# A nanobody against the NID domain of mouse N-myc-interactor

The nanobody covers a helix on the NID domain of mouse N-myc-interactor, where acidic side chains lie beside a hydrophobic patch. It also reaches a neighbouring strand and turn, and the domain's C-terminal tail.

Target sequence: RSAVITFVETGVVDKILKKKTYPLYMNQKCHSVAVSPCIERCLEKYQVFSAVSKKTVLLTGLEGIPVDEETGEDLLNIHFQRKNNGGGEVEV

Starting nanobody: QLQLVESGGGLVQAGGSMRLSCAASGTFTPALMGWHRQAPGKQRELVAKILGGTIEYDDSVKGRFTISRDNTKNTVYLQMNSLKVEDTAVYYCAAIVDGYNGGRYWGQGTQVTVSS

This is the structural model for those sequences.
């Protein structure tokens, strides 16, 4: 199971990617969330290229989070908007 | 410790307006606040939520409902305009607290009834 988070500013991704995993706390438990670069497919001059996204990260390791999907997504968005985690404003 | 107290529900005629309020109190400051509703015989569904400057609405209420938040009072508001009979439901305030005691918290709910 995976999700993506897209940030408003490009510099946030570089800060987030300094760690491979982040603790997500909920219901008095800690769940490790893996973060990796998000690869985008781009079309330029009628050719498709793969490039590392400057604004989006890939989240994995989301299996077994003990809350409903909506609550989990809300907690992930809250977590990665916090500046002490390297995060910032997130696009909807 | 987080408690959510809703106010503002009641009976309104179709086409009318109503404003709901929800005050958060306790030792935790919620990061996200919002509203869900549950109509008779249906599952509870998202109406609107607000996190920082980011707002999300269910498609069924876009353009009619407006969510706002006063962070100094930890209070979220839902302005409901152009109400329809299908908006009849129990409206629940919701909040998300992150961290060790994190999770989703619910208010007791307030009945909104839209009559034709």
């Amino acid at each position: 199971r995976s999700a993506v988070i897209t940030f408003v500013e490009t510099g946030v991704v570089d800060k987030i990617l300094k760690k491979k995993t982040y603790p997500l706390y909920m219901n008095q438990k800690c769940h490790s969330v893996a973060v990796s670069p998000c690869i985008e497919r781009c079309l330029e001059k009628y050719q498709v290229f793969s490039a590392v996204s400057k604004k989006t990260v890939l989240l994995t390791g989301l299996e077994g989070i003990p809350v409903d999907e909506e609550t989990g997504e809300d907690l992930l968005n809250i977590h990665f908007q916090r500046k002490n985690n390297g995060g910032g404003e997130v696009e909807v | 410790q987080l408690q959510l107290v809703e106010s503002g529900g009641g009976l309104v005629q179709a086409g009318g307006s109503m404003r709901l309020s929800c005050a958060a109190s306790g030792t935790f400051t919620p990061a996200l606040m919002g509203w869900h509703r549950q109509a008779p015989g249906k599952q509870r569904e998202l109406v609107a939520k607000i996190l920082g400057g980011t707002i999300e609405y269910d498609d069924s209420v876009k353009g009619r409902f407006t969510i706002s938040r006063d962070n100094t009072k930890n209070t979220v508001y839902l302005q409901m305009n152009s109400l329809k009979v299908e908006d009849t439901a129990v409206y629940y305030c919701a909040a998300i607290v992150d961290g060790y005691n994190g999770g989703r918290y619910w208010g007791q709910g307030t009945q909104v009834t839209v009559s034709s």

All structures and binding effects here are model predictions, which experiments might not reproduce. Numbering is sequential along each chain, and target residues are always labelled as such. Each mutant is compared with the reference, the best design so far.

## The helix face and adjoining turn

Initially, the nanobody's Leu51 and Ile96 meet target Ile78, while its Lys49 and Arg104 form salt bridges with target Asp74.

L32I+N101H is predicted to bind worse. In CDR1, Ile32 adds contact with target Ile78, but in CDR3, His101 only rests against target Gln28, where asparagine made a hydrogen bond. Tyr100 gains a bond to that glutamine, so the contacts offer no clear explanation.

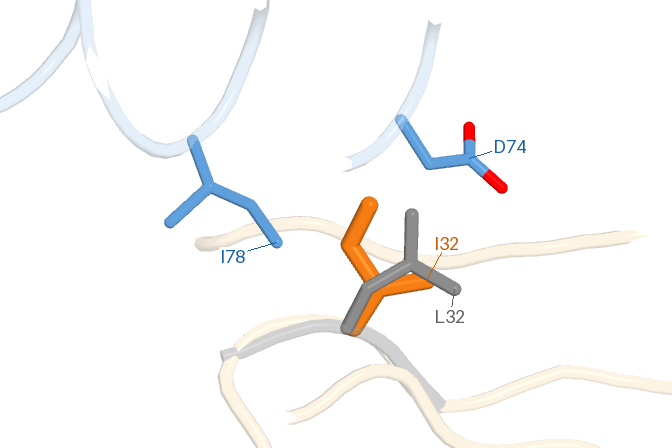
L32I beside target Asp74 and Ile78, with the old side chain gray, the new one orange and target residues blue. Each close-up shows one of several predicted models, with close polar atoms joined by dashes; the discussion ignores those that don't recur across predictions.

A31I+I96K is expected to be a far weaker binder. The model cannot place it reliably. Ile96 lay against target Asp74, Leu75 and Ile78, so burying a charge in this largely nonpolar site may be costly, although enlarging Ala31 beside target Ile78 could also contribute.

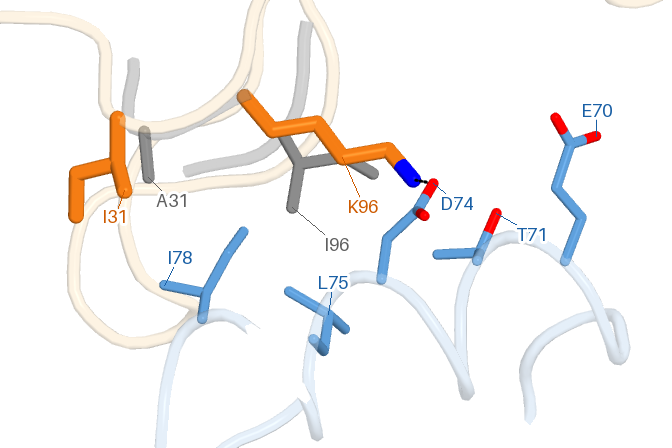
A31I+I96K with target Asp74, Leu75 and Ile78.

Y100Q is predicted to be neutral. The backbone hydrogen bond to target Gln28 survives, while the ring's contact and Asn101's hydrogen bond disappear, suggesting that neither contributes much.

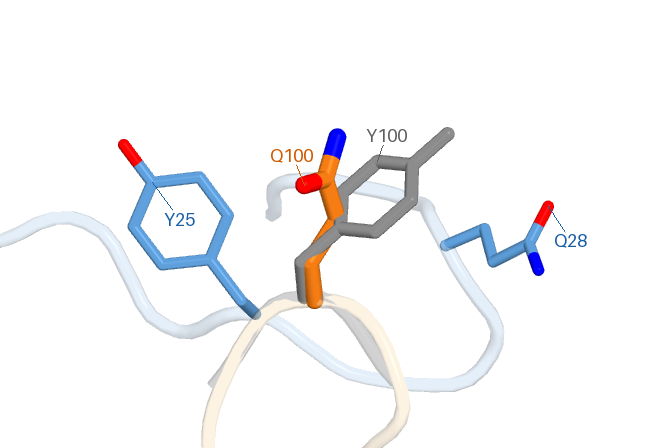
Y100Q near target Tyr25 and Gln28.

## The tail and the neighbouring helix

T29I+E56R is predicted to strengthen binding and becomes the reference. Position 29 makes no lasting contact before or after. In CDR2, Arg56 reaches target Val92, which glutamate did not. Lys49 and Leu51 join it there, Thr54 shifts along the tail, and Gly53's backbone bonds to target Glu89. A positive charge may suit this acidic neighbourhood, but neither change is tested alone.

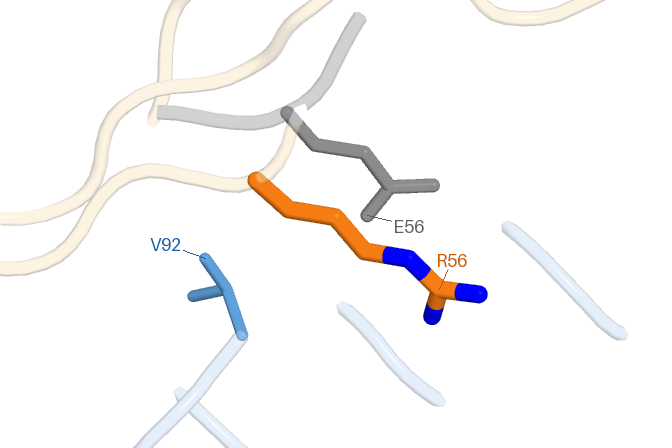
E56R beside target Val92.

T54N+I96V+N101Y is predicted to bind about as well as this new reference. Asn54 keeps threonine's bond to the backbone of target Val90 and bonds to target Glu89 as Gly53 lets go. Val96 retains the helix contacts, and Tyr101 touches target Gln28 without the former hydrogen bond. Gains and losses may cancel.

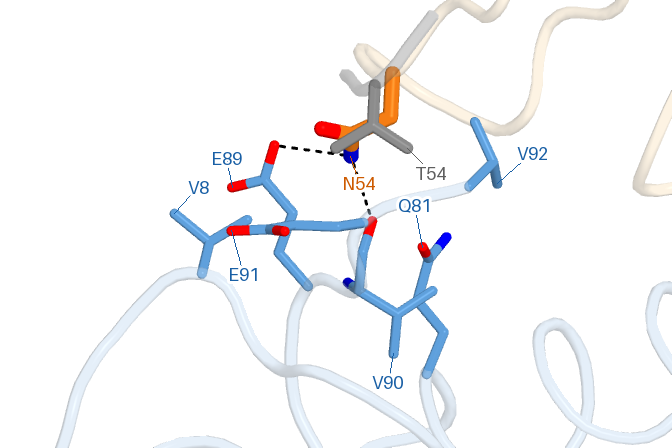
T54N with target Glu89, Val90, Glu91 and Val92.

G53R+I55Y+R56I is expected to reduce affinity. Arg53 replaces glycine's backbone bond to target Glu89 with a salt bridge. Ile56 still touches target Val92, but Lys49, Leu51 and position 55 lose it. The new charge pair may not repay looser packing around the tail.

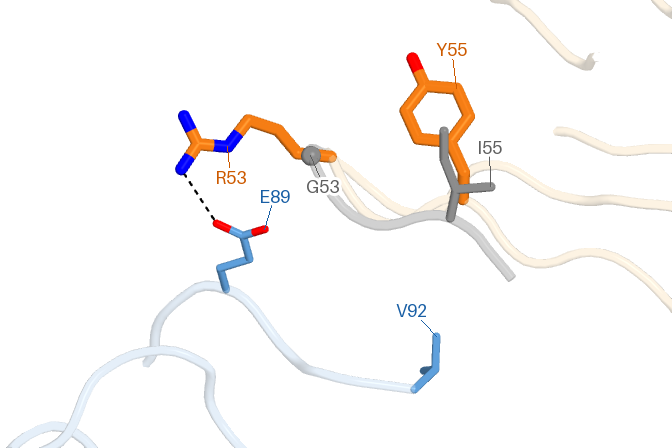
G53R+I55Y near target Glu89 and Val92.

L32F+D98K is predicted to be deleterious. Phe32 keeps leucine's helix contacts and extends to target Val92. Lys98, however, puts a positive charge beside target Arg82, formerly aspartate's salt-bridge partner. Repulsion is a plausible cause, though the larger ring may share responsibility.

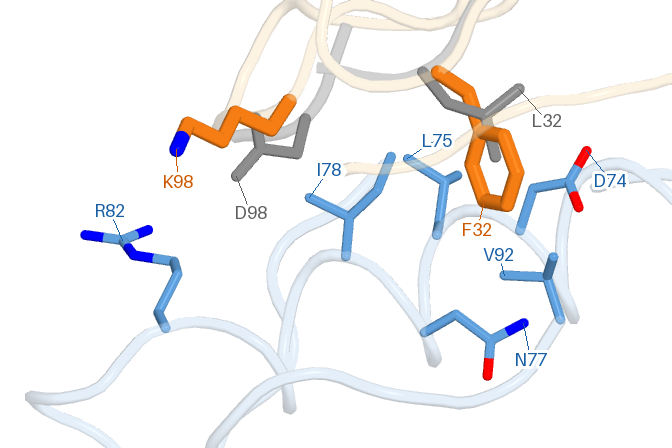
L32F+D98K with target Asp74, Ile78, Arg82 and Val92.

With L51Y+T54M+Y100N, the nanobody is predicted to bind worse. Tyr51 loses target Asn77 and Val92, while Asn100 keeps the backbone bond to target Gln28. Met54 touches target Val92 but has no hydroxyl to bond to the backbone of target Val90, which may loosen the tail.

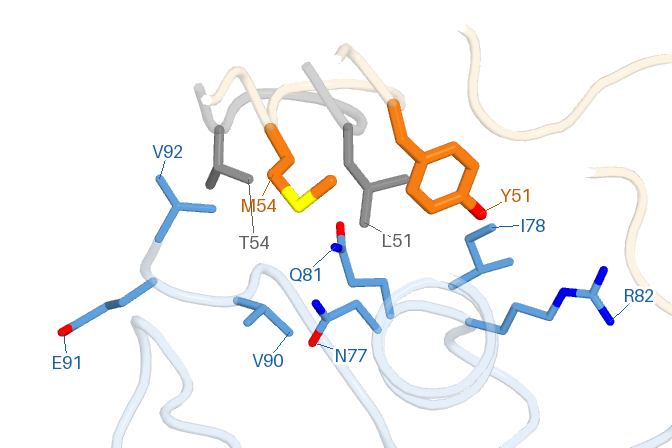
L51Y+T54M among target Asn77, Ile78, Gln81, Val90 and Val92.

L51Y+R56V+D98E is expected to leave affinity about the same. Tyr51 again loses target Val92, but Val56 holds that contact and Glu98 preserves the salt bridge to target Arg82. Tyrosine's acceptance here points toward Met54 as the previous mutant's liability, without proving it.

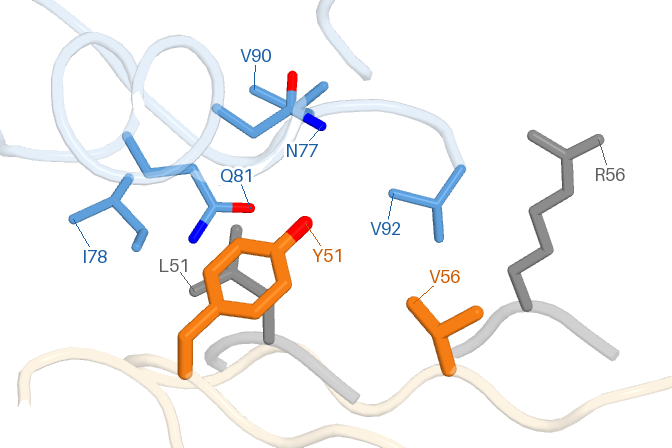
L51Y+R56V with target Asn77, Ile78, Gln81 and Val92.

## The hydrophobic patch and its borders

D98Y+Y100P is predicted to be neutral. Tyr98 gives up the salt bridge but lies against target Ile78, His79 and Arg82, hydrogen-bonding to the histidine. Pro100 exchanges the backbone bond to target Gln28 for contact with target Tyr25. An acid at 98 thus seems replaceable when other interactions compensate.

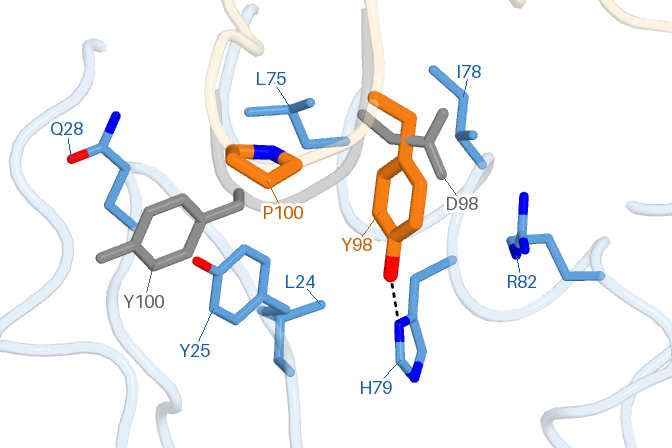
D98Y+Y100P with target Tyr25, Gln28, His79 and Arg82.

I96V alone is predicted to bind slightly better and is carried forward. Valine touches target Asp74, Leu75 and Ile78, just as isoleucine did. Being one carbon smaller, it may fit more comfortably, a small benefit that the accompanying changes could have masked earlier.

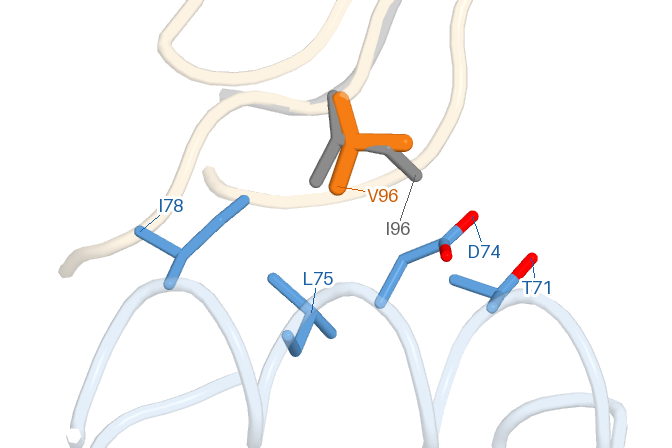
I96V against target Thr71, Asp74, Leu75 and Ile78.

## The tail and turn at the rim

G53T+T54N is predicted to weaken binding. Both new residues hydrogen-bond to target Glu89, but glycine's backbone bond and threonine's packing along target Glu89 to Glu91 are lost. Since Asn54 appeared in a neutral mutant, losing glycine's conformational freedom is the likelier cost.

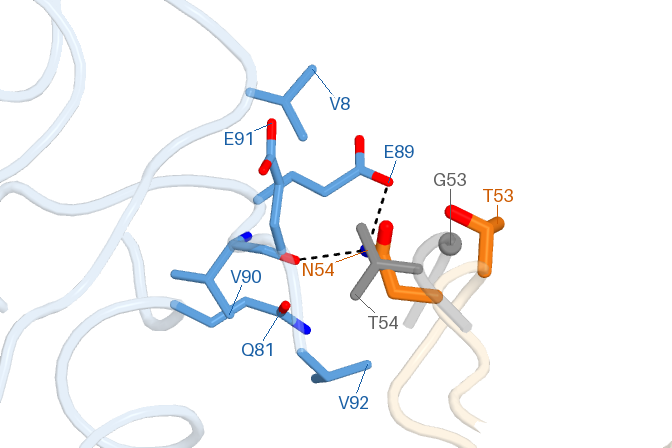
G53T+T54N beside target Glu89, Val90, Glu91 and Val92.

V97F+Y100G+G102A is expected to enhance affinity slightly and becomes the reference. Phe97, like valine, only grazes target Leu75, and Gly100 gives up target Gln28. Whereas Gly102 merely brushed target Asn27, Ala102 bonds to it through the backbone and nestles against target Met26 and Leu75. Gly99 also gains a backbone bond to target Asn27. CDR3 appears better seated, though no single change can take the credit.

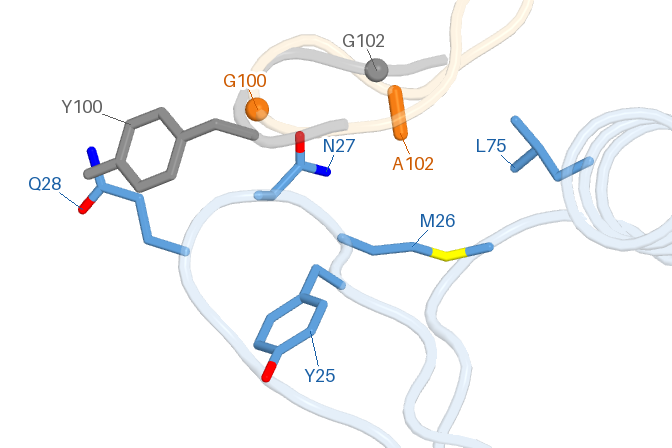
Y100G+G102A with target Met26, Asn27, Gln28 and Leu75.

G53D is predicted to be slightly deleterious. The backbone bond to target Glu89 gives way to two neighbouring negative charges, which probably repel. Farther off, Arg104 loses its salt bridge with target Glu70.

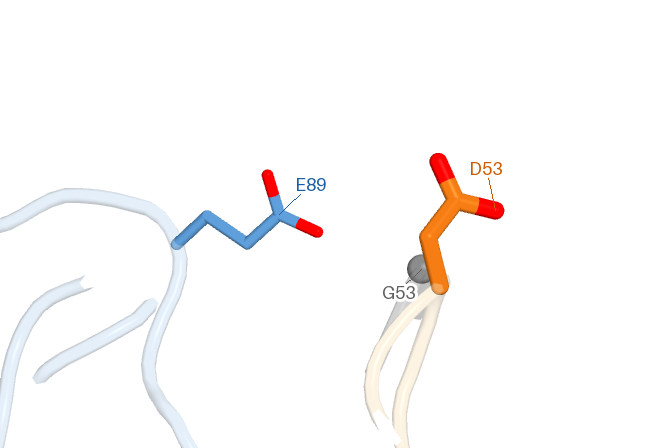
G53D beside target Glu89.

For T54S, predicted binding is essentially unchanged. Serine keeps the bond to the backbone of target Val90 and adds one to target Val92, where its packing shifts. Gly53's bond to target Glu89 and Arg104's bridge to target Glu70 lapse, so neither seems indispensable. Hydrogen bonding at 54 may matter more than threonine's methyl group.

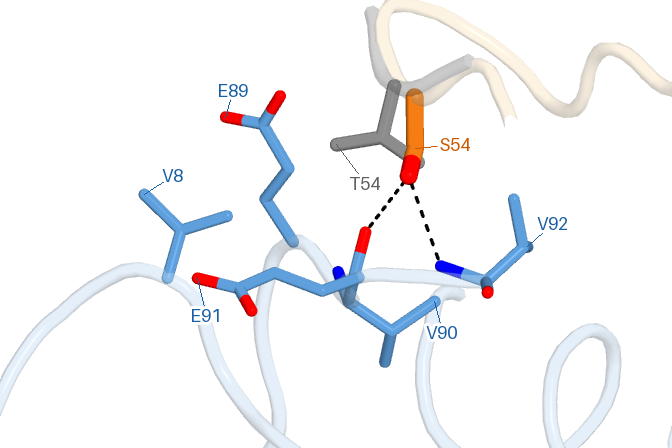
T54S with target Glu89, Val90 and Val92.

## Charges along the helix

K49R+G99D is expected to be a weaker binder. Arg49 keeps the salt bridge to target Asp74 and adds a bond to the backbone of target Val92. Asp99 pairs with target Arg82, but glycine's backbone bond to target Asn27 disappears, as do Ala102's hydrophobic contacts. The added charge pair may draw CDR3 out of position.

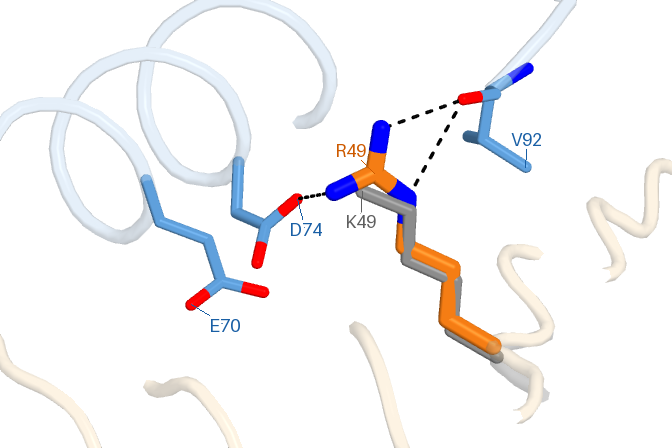
K49R near target Glu70, Asp74 and Val92.

R56I+D98I+R104S is predicted to bind far worse. No dependable binding geometry emerges. Serine cannot reproduce Arg104's salt bridges to target Glu70 and Asp74, nor isoleucine Asp98's bridge to target Arg82. Because positions 56 and 98 accepted uncharged residues in neutral mutants, losing Arg104 is the leading suspect.

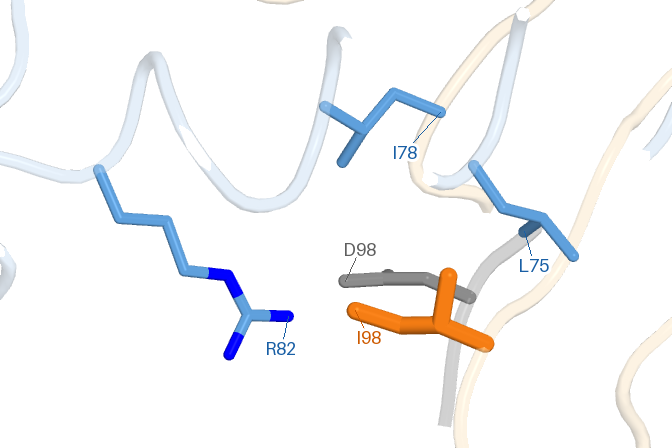
D98I with target Leu75, Ile78 and Arg82.

D98E is predicted to be neutral. The longer acid stays against target Ile78 and switches its salt bridge from target Arg82 to target Lys83. The exchange appears roughly even, despite some lost contacts elsewhere in CDR3.

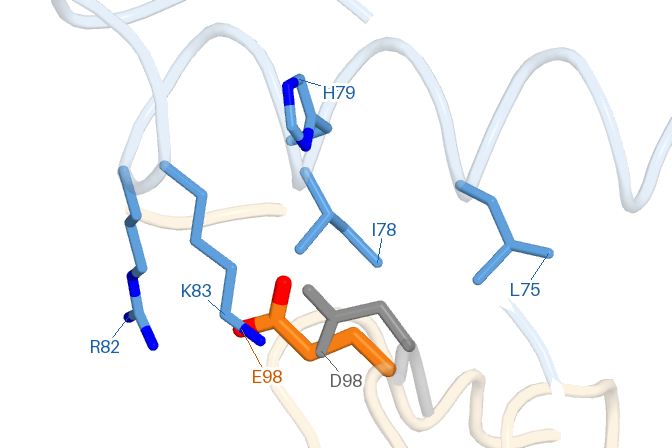
D98E near target Ile78, Arg82 and Lys83.

## The whole interface

The best design carries T29I+E56R+I96V+V97F+Y100G+G102A. It is predicted to bind far better than the starting nanobody, with moderate confidence in the modelled interface.

Final nanobody: QLQLVESGGGLVQAGGSMRLSCAASGTFIPALMGWHRQAPGKQRELVAKILGGTIRYDDSVKGRFTISRDNTKNTVYLQMNSLKVEDTAVYYCAAVFDGGNAGRYWGQGTQVTVSS

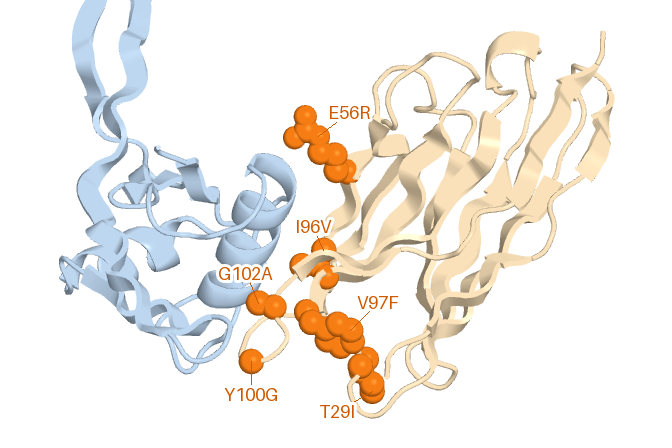
The final complex, with the target pale blue, the nanobody pale orange and side chains that differ from the start as orange spheres.

The predictions favor a nonpolar centre, with Ala31, Leu32, Leu51 and a compact Val96 around target Ile78. Beside it, Lys49 and Arg104 supply positive charge for target Asp74, while Arg104 and framework His36 engage target Glu70.

At the rim, they favor mostly small residues and hydrogen bonds involving the backbone. The target's tail suits Gly53, a short polar residue at 54 and Arg56, although valine there appears tolerable. Its strand and turn suit a CDR3 with Gly99 and Ala102. Position 100 is permissive, and 98 accepts either acid or, alongside Pro100, tyrosine.

The predictions argue against replacing Gly53. On the less direct evidence of combined changes, they also disfavor lysine at 96 or 98, methionine at 54 and removal of Arg104. An extra salt bridge appears to be a poor trade when it comes at the expense of existing packing and backbone bonds.